Designing a minibinder for an ArnR1-like protein

The target was an ArnR1-like winged helix-turn-helix domain-containing protein from Thermoproteota.

Target sequence: MTRRKYRSQAGIILDILEALEREGPLPATRLMYHANLPYNRLKETLARMLEEGLVEETGEKRYAITQRGREALRVLRESRRILESLGYRL

Starting binder: EEEEEEEEEEEEEEIEEIIEEFAELIIDVLVLLHDSNRDGRDRRRRRRLRRRIKRRIKRILRAVRRLIPRNQRRPFERLLLRILRALRQQ

Predicted starting complex, target first:
């Protein structure tokens, strides 16, 4: 943790997907809280995640994890585990 | 004392560069998981992405072998090989 100051983009996506897996569908305002992100960064990230099929809109401006999002979450968790074993944050 | 601190900072910077490359690779992998068979332009994009992922894997493996202690390399190698196998399924 000595030199890395910020989460990677992958780390941000991981945190969002974990919040959605844990809590079910959430609006952007709750995702800002769970992911600790400012609004424009969250919106940017969500737009990307929608485009890549990791999340879907479920009505009323909520976002839900998709099957592909769960596949991504497995890869992201393994990546986090690898980096944490070296003392680094994804 | 000052020279030792500079060497430690340089090693940490090199390792952080590997971590950033690894995080970027994971993003590329997540993009590839997207089902994009609806558009022929997506096929060209997927092909370019597959090639980039393979090149990044090679670079990351080379850096890991140089900078990461041998007893900590196996999880990196295992994940990277699994990504390569997944690429062959598409």
């Amino acid at each position: 943790m000595t030199r890395r100051k910020y989460r990677s983009q992958a780390g941000i996506i991981l945190d969002i997907l974990e919040a959605l897996e844990r809590e079910g569908p959430l609006p952007a305002t709750r995702l800002m809280y769970h992911a600790n992100l400012p609004y424009n960064r969250l919106k940017e990230t969500l737009a990307r995640m929608l485009e890549e099929g990791l999340v879907e809109e479920t009505g009323e401006k909520r976002y839900a994890i998709t099957q592909r999002g769960r596949e991504a979450l497995r890869v992201l968790r393994e990546s986090r585990r690898i980096l944490e074993s070296l003392g680094y944050r994804l | 004392e000052e020279e030792e601190e500079e060497e430690e900072e340089e090693e940490e910077e090199e390792i952080e560069e590997i971590i950033e490359e690894f995080a970027e690779l994971i993003i590329d992998v997540l993009v590839l998981l997207h089902d994009s068979n609806r558009d022929g332009r997506d096929r060209r994009r997927r092909r370019r992405l597959r090639r980039r992922i393979k090149r990044r894997i090679k670079r990351i493996l080379r850096a890991v072998r140089r900078l990461i202690p041998r007893n900590q390399r196996r999880p990196f190698e295992r994940l990277l090989l699994r990504i390569l196998r997944a690429l062959r399924q598409q």

All structures and effects on binding here are a prediction model's presumably sensible guesses, and none was measured.

Mutant 1. E13D/I26F was predicted to diminish binding sharply relative to the starting design. In the binder's first helix, E13 had formed a salt bridge with target R3, and I26 had rested against target V75. The mutant could not be placed reliably on the target. Aspartate's shorter reach or phenylalanine's bulk could have been responsible, but the two changed together.

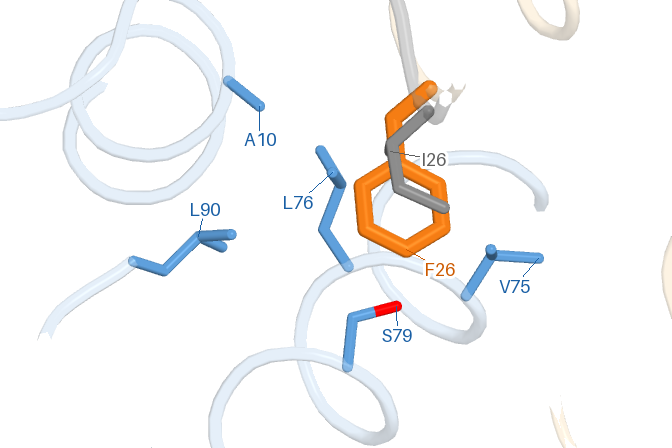
I26F beside target V75, L76 and S79, with the old side chain gray, the new one orange and target residues blue. In every panel, a dashed line is a polar contact in that particular model; only those that persist from model to model count as bonds in the text.

Mutant 2. With F22E/I27T, computed binding went far down. Both positions lay in the first helix, where F22 had met target S79 and L83, and I27 had met target Q9 and A10. No convincing complex emerged. Both replacements were more polar, and burying a charge beside the target's L83 may have been especially costly.

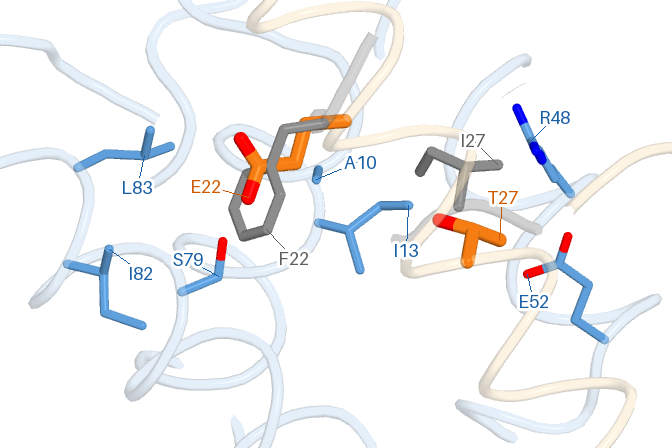
I27T and F22E, with target A10, I13, S79, I82 and L83.

Mutant 3. I19L/F22K badly underperformed the starting design in silico, leaving the binder's placement uncertain. Binder I19 had nestled against target L83 and Y88, one helical turn from F22. Leucine kept that position hydrophobic, whereas lysine put another charge at 22. This suggested that the patch disliked either charge, although neither was tested alone.

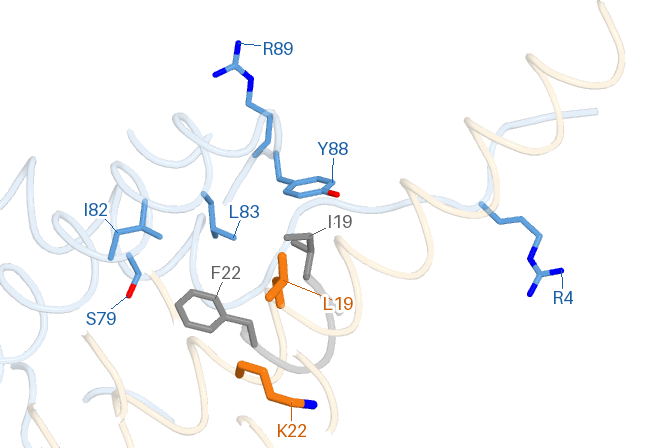
I19L and F22K near target S79, I82, L83 and Y88.

Mutant 4. I15V/Q72G sent computed binding steeply down and yielded no trustworthy bound structure. Binder I15 had touched target Y88, while Q72, in the third helix, had contacted target L86 and hydrogen-bonded to the backbone of S85. Valine offered less packing surface, and glycine removed a side chain altogether, possibly loosening the helix as well.

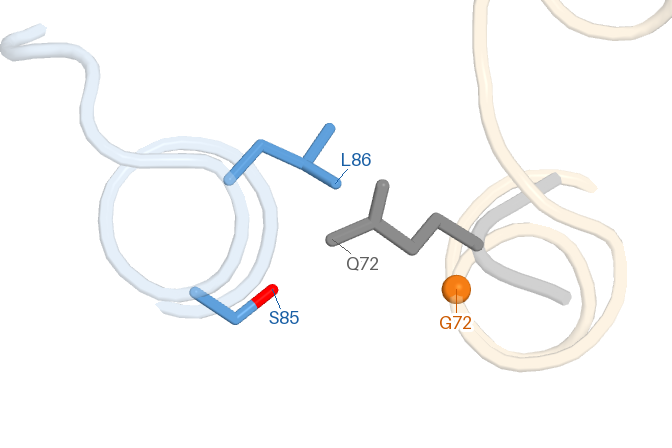
Q72G alongside target S85 and L86.

Mutant 5. E12R/L30F was predicted to diminish binding greatly. Binder E12 had lain against target R3, and L30, farther along the first helix, against target A72 and L76. Arginine may have introduced charge repulsion, and phenylalanine may have crowded the target helix, but there was no dependable model of the complex in which to check.

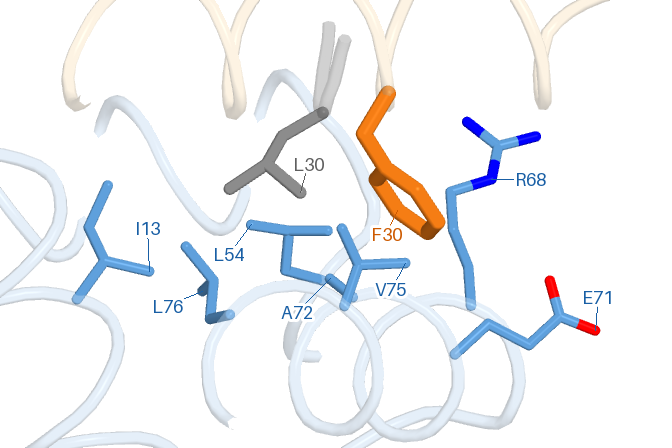
L30F among target I13, L54, A72 and L76.

Mutant 6. For I19K/L33V, computed binding again dropped a long way, with no clear docking arrangement. Lysine put a charge where binder I19 had covered the hydrophobic target residues L83 and Y88. Binder L33 had hydrogen-bonded to target R68 through its backbone. Valine could make that bond too, but its weaker preference for helices might have disturbed the geometry.

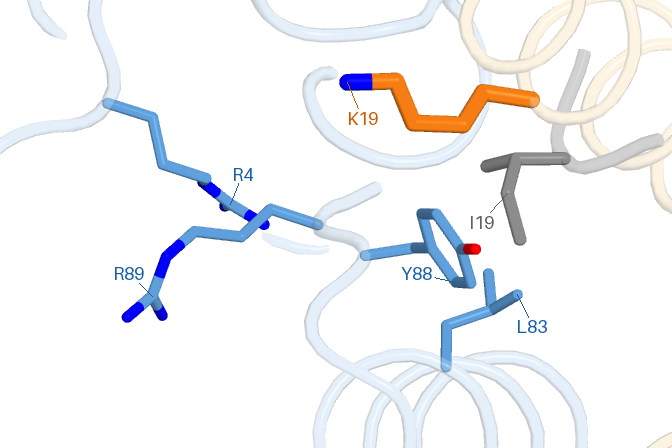
I19K with target R4, L83, Y88 and R89.

Mutant 7. L30M/L33F underperformed by a wide margin in silico. Both mutations preserved hydrophobic character near the end of the first helix, which had met target A72, L76 and R68, yet the binder could no longer be positioned with confidence. Side-chain shape therefore seemed to matter here, as well as greasiness.

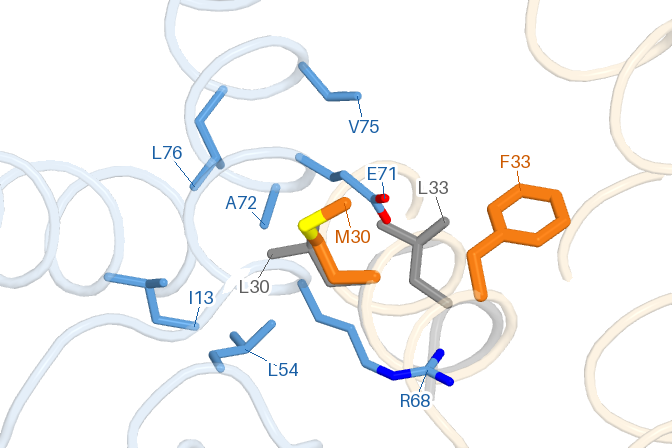
L30M and L33F, laid onto the earlier design's pose, with target R68, A72, V75 and L76.

Mutant 8. L30A/F76I was predicted to diminish binding severely. Binder A30 still reached target A72 but lost L76. In the third helix, I76 kept only target L86, whereas F76 had also touched I82 and L83. The binder's backbone bond to target R68 disappeared too. Gains elsewhere, including a salt bridge from binder E16 to target R4, apparently could not offset the thinner packing.

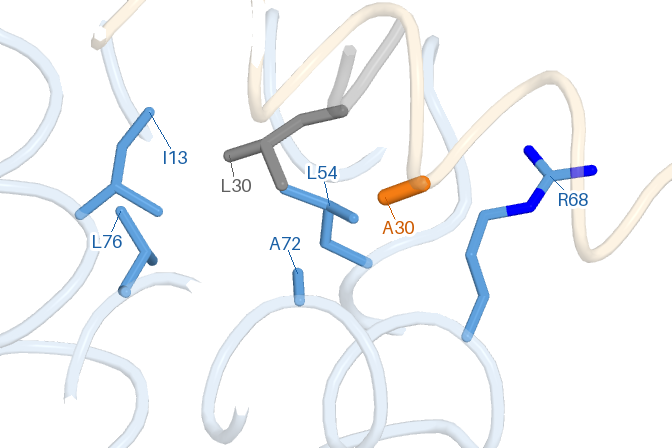
L30A facing target A72 and L76, with I13, L54 and R68.

Mutant 9. E24D/I27L outperformed the starting design in silico and became the current lead. In the first helix, L27 kept the contacts with target Q9 and A10 and also reached R48, while binder E16 lost its contact with target R3. Position 24 made no lasting contact before or after. Leucine's different branching was thus a plausible explanation, though its effect was not isolated.

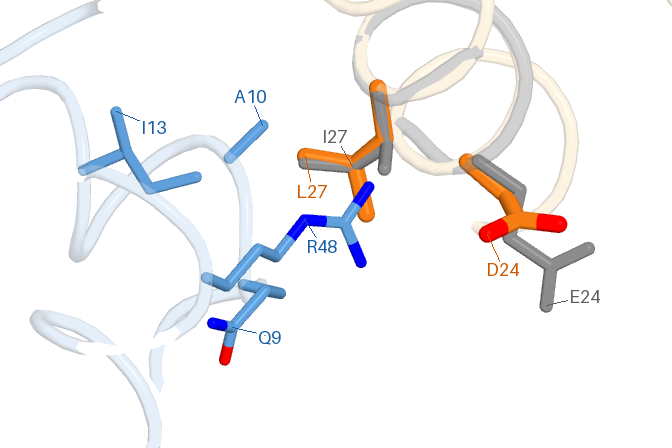
I27L and E24D, with target Q9, A10, I13 and R48.

Mutant 10. Adding H34F/L79A to the current lead drove computed binding far down. At the end of the first helix, H34 had leaned on target E52 and hydrogen-bonded to its backbone. Phenylalanine's ring could not make that bond and instead met target L54, R68 and A72. In the third helix, A79 only grazed target I82, which L79 had pressed against. Binder L27 also lost target R48, and L33 lost R68 and A72, so the disruption seemed to spread.

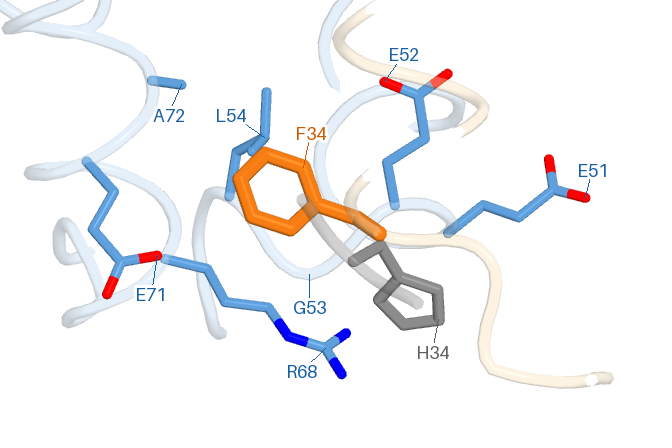
H34F amid target E52, L54, R68 and A72.

Mutant 11. D35R/F76M was predicted to boost binding, and both mutations joined E24D/I27L in the current lead. Binder D35, in a loop, had only brushed target R68, and R35 found no regular partner. M76 retained target I82 but gave up L83 and L86, while binder Q72 and P75 also lost packing. These contacts did not explain the improvement.

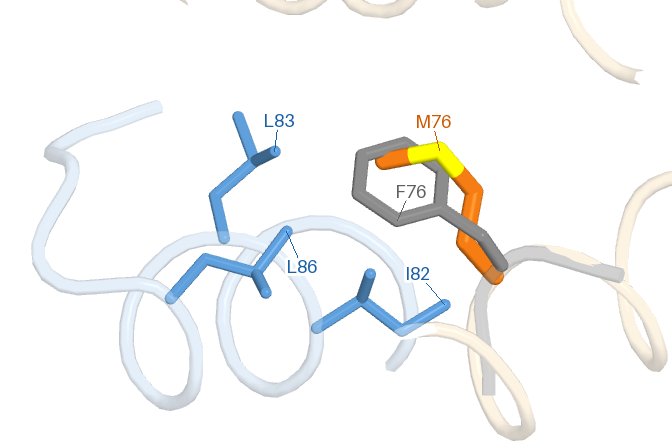
F76M next to target I82, L83 and L86.

Mutant 12. I19Q/A23H heavily underperformed the new lead in silico and produced no reliable complex. Glutamine put a polar group where binder I19 had met target L83 and Y88. Binder A23, a turn along the helix, had sat just within reach of target S8, A10 and L90, so there may have been too little room for histidine.

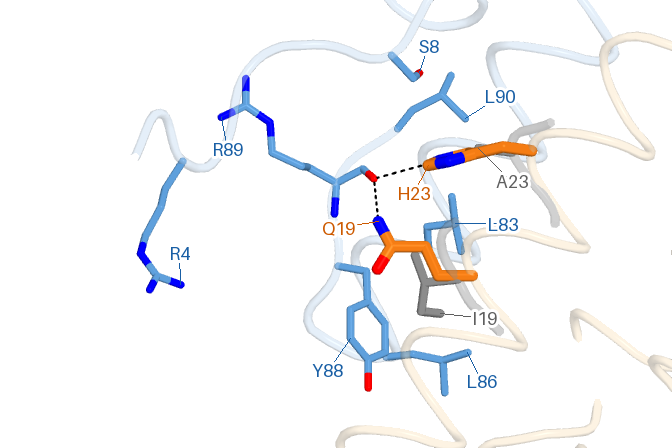
A23H and I19Q, with target S8, L83, Y88 and L90.

Mutant 13. Computed binding plunged with E16W/L30F, and the binding arrangement was left unresolved. Large rings replaced binder E16, which had rested on target Y88, and L30, which had fitted against target A72 and L76. This second setback involving L30F strengthened the suspicion of crowding, although tryptophan could also have contributed.

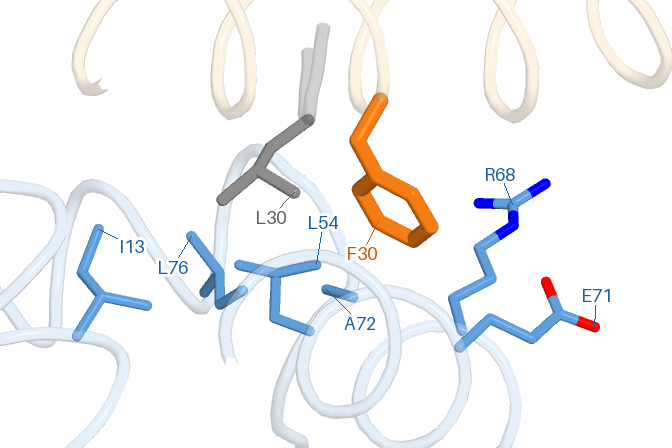
L30F surrounded by target I13, L54, R68, A72 and L76.

Mutant 14. E12D/L33Q left computed binding about level, and the current lead stayed. Binder position 12 had no persistent target contact with either residue. Q33 lost leucine's packing against target A72, and binder H34 lost a hydrogen bond to target R68. However, position 33 kept its backbone bond to R68, which perhaps mattered more than its hydrophobic side chain.

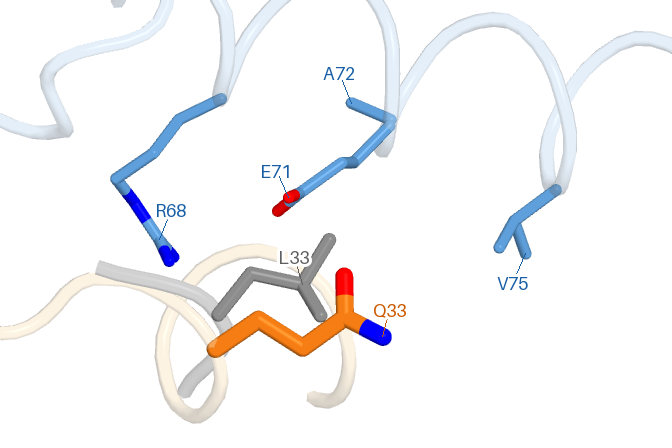
L33Q near target R68, E71, A72 and V75.

Mutant 15. H34K/L79A roughly matched the current lead in silico and was not carried forward. Binder K34 still lay against target R68 and bonded to the backbone of E51, replacing histidine's bonds to E52 and R68. A79 lost target E78 and scarcely reached I82, while binder I26 and L30 picked up target S79 and V75, respectively. Mutant 10 had also contained L79A, so the contrast pointed to the value of a hydrogen-bond donor at 34, though the lead had changed in between.

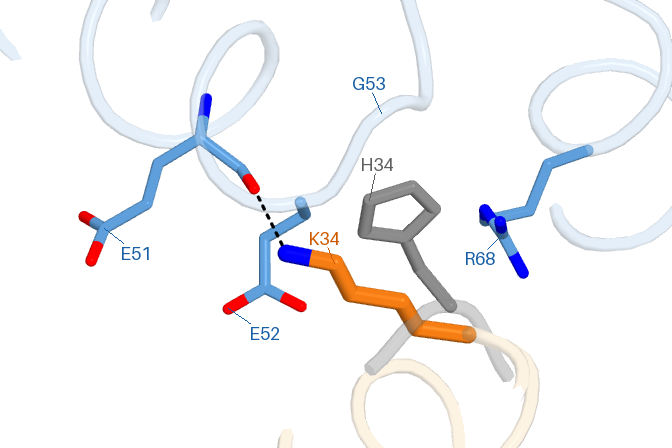
H34K with target E51, E52, G53 and R68.

Mutant 16. E16D/M76D was predicted to diminish binding drastically, and no credible bound structure was found. Shortening binder E16 may have weakened its contact with target Y88. Aspartate at binder position 76 placed a charge where methionine had met hydrophobic target I82, probably an unfavorable exchange.

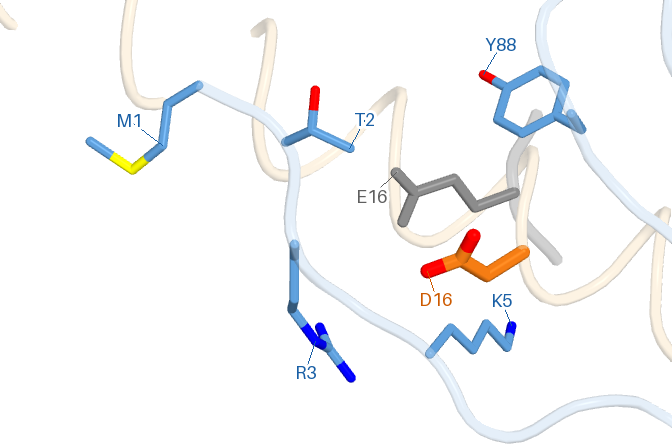
E16D beside target R3, K5 and Y88.

The best design overall was mutant 11, carrying E24D/I27L/D35R/F76M, which far outperformed the starting design in silico.

Final binder: EEEEEEEEEEEEEEIEEIIEEFADLILDVLVLLHRSNRDGRDRRRRRRLRRRIKRRIKRILRAVRRLIPRNQRRPMERLLLRILRALRQQ

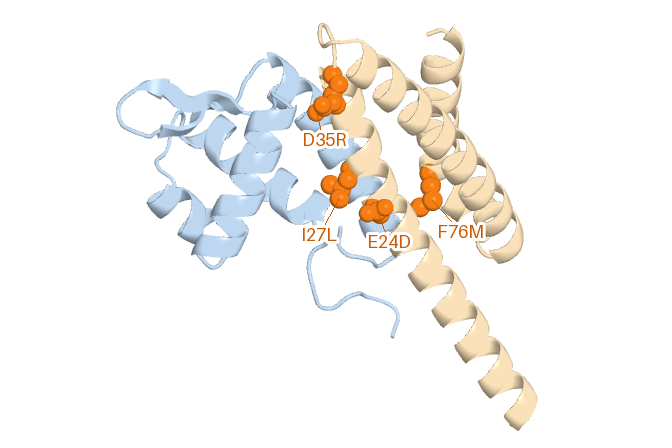
The whole final complex, with the target pale blue, the binder pale orange and side chains that differ from the start as orange spheres.

The predictions favored a hydrophobic stripe along the binder's first helix: I15 and I19 against target Y88, F22 against S79, I82 and L83, I26 against V75, L27 against Q9 and A10, and L30 against A72 and L76. At that helix's end, they favored a backbone bond from position 33 to target R68, and a donor such as histidine or lysine at 34 to reach the target backbone at E51 or E52. On the third helix, the preferred design covered target I82 with M76 and L79 and paired binder R82 with target E78, although L79 appeared dispensable in one setting.

Because mutations came in pairs, the lessons for single positions remained inferences. With that caveat, the predictions argued against charged or polar residues at binder positions 19, 22 and 76, new rings at 23, 26, 33 and 34, and swapping L30 for anything as small as alanine or as bulky as phenylalanine. They favored hydrophobic side chains of well-matched size in the middle of the interface, with polar bonds at its edges.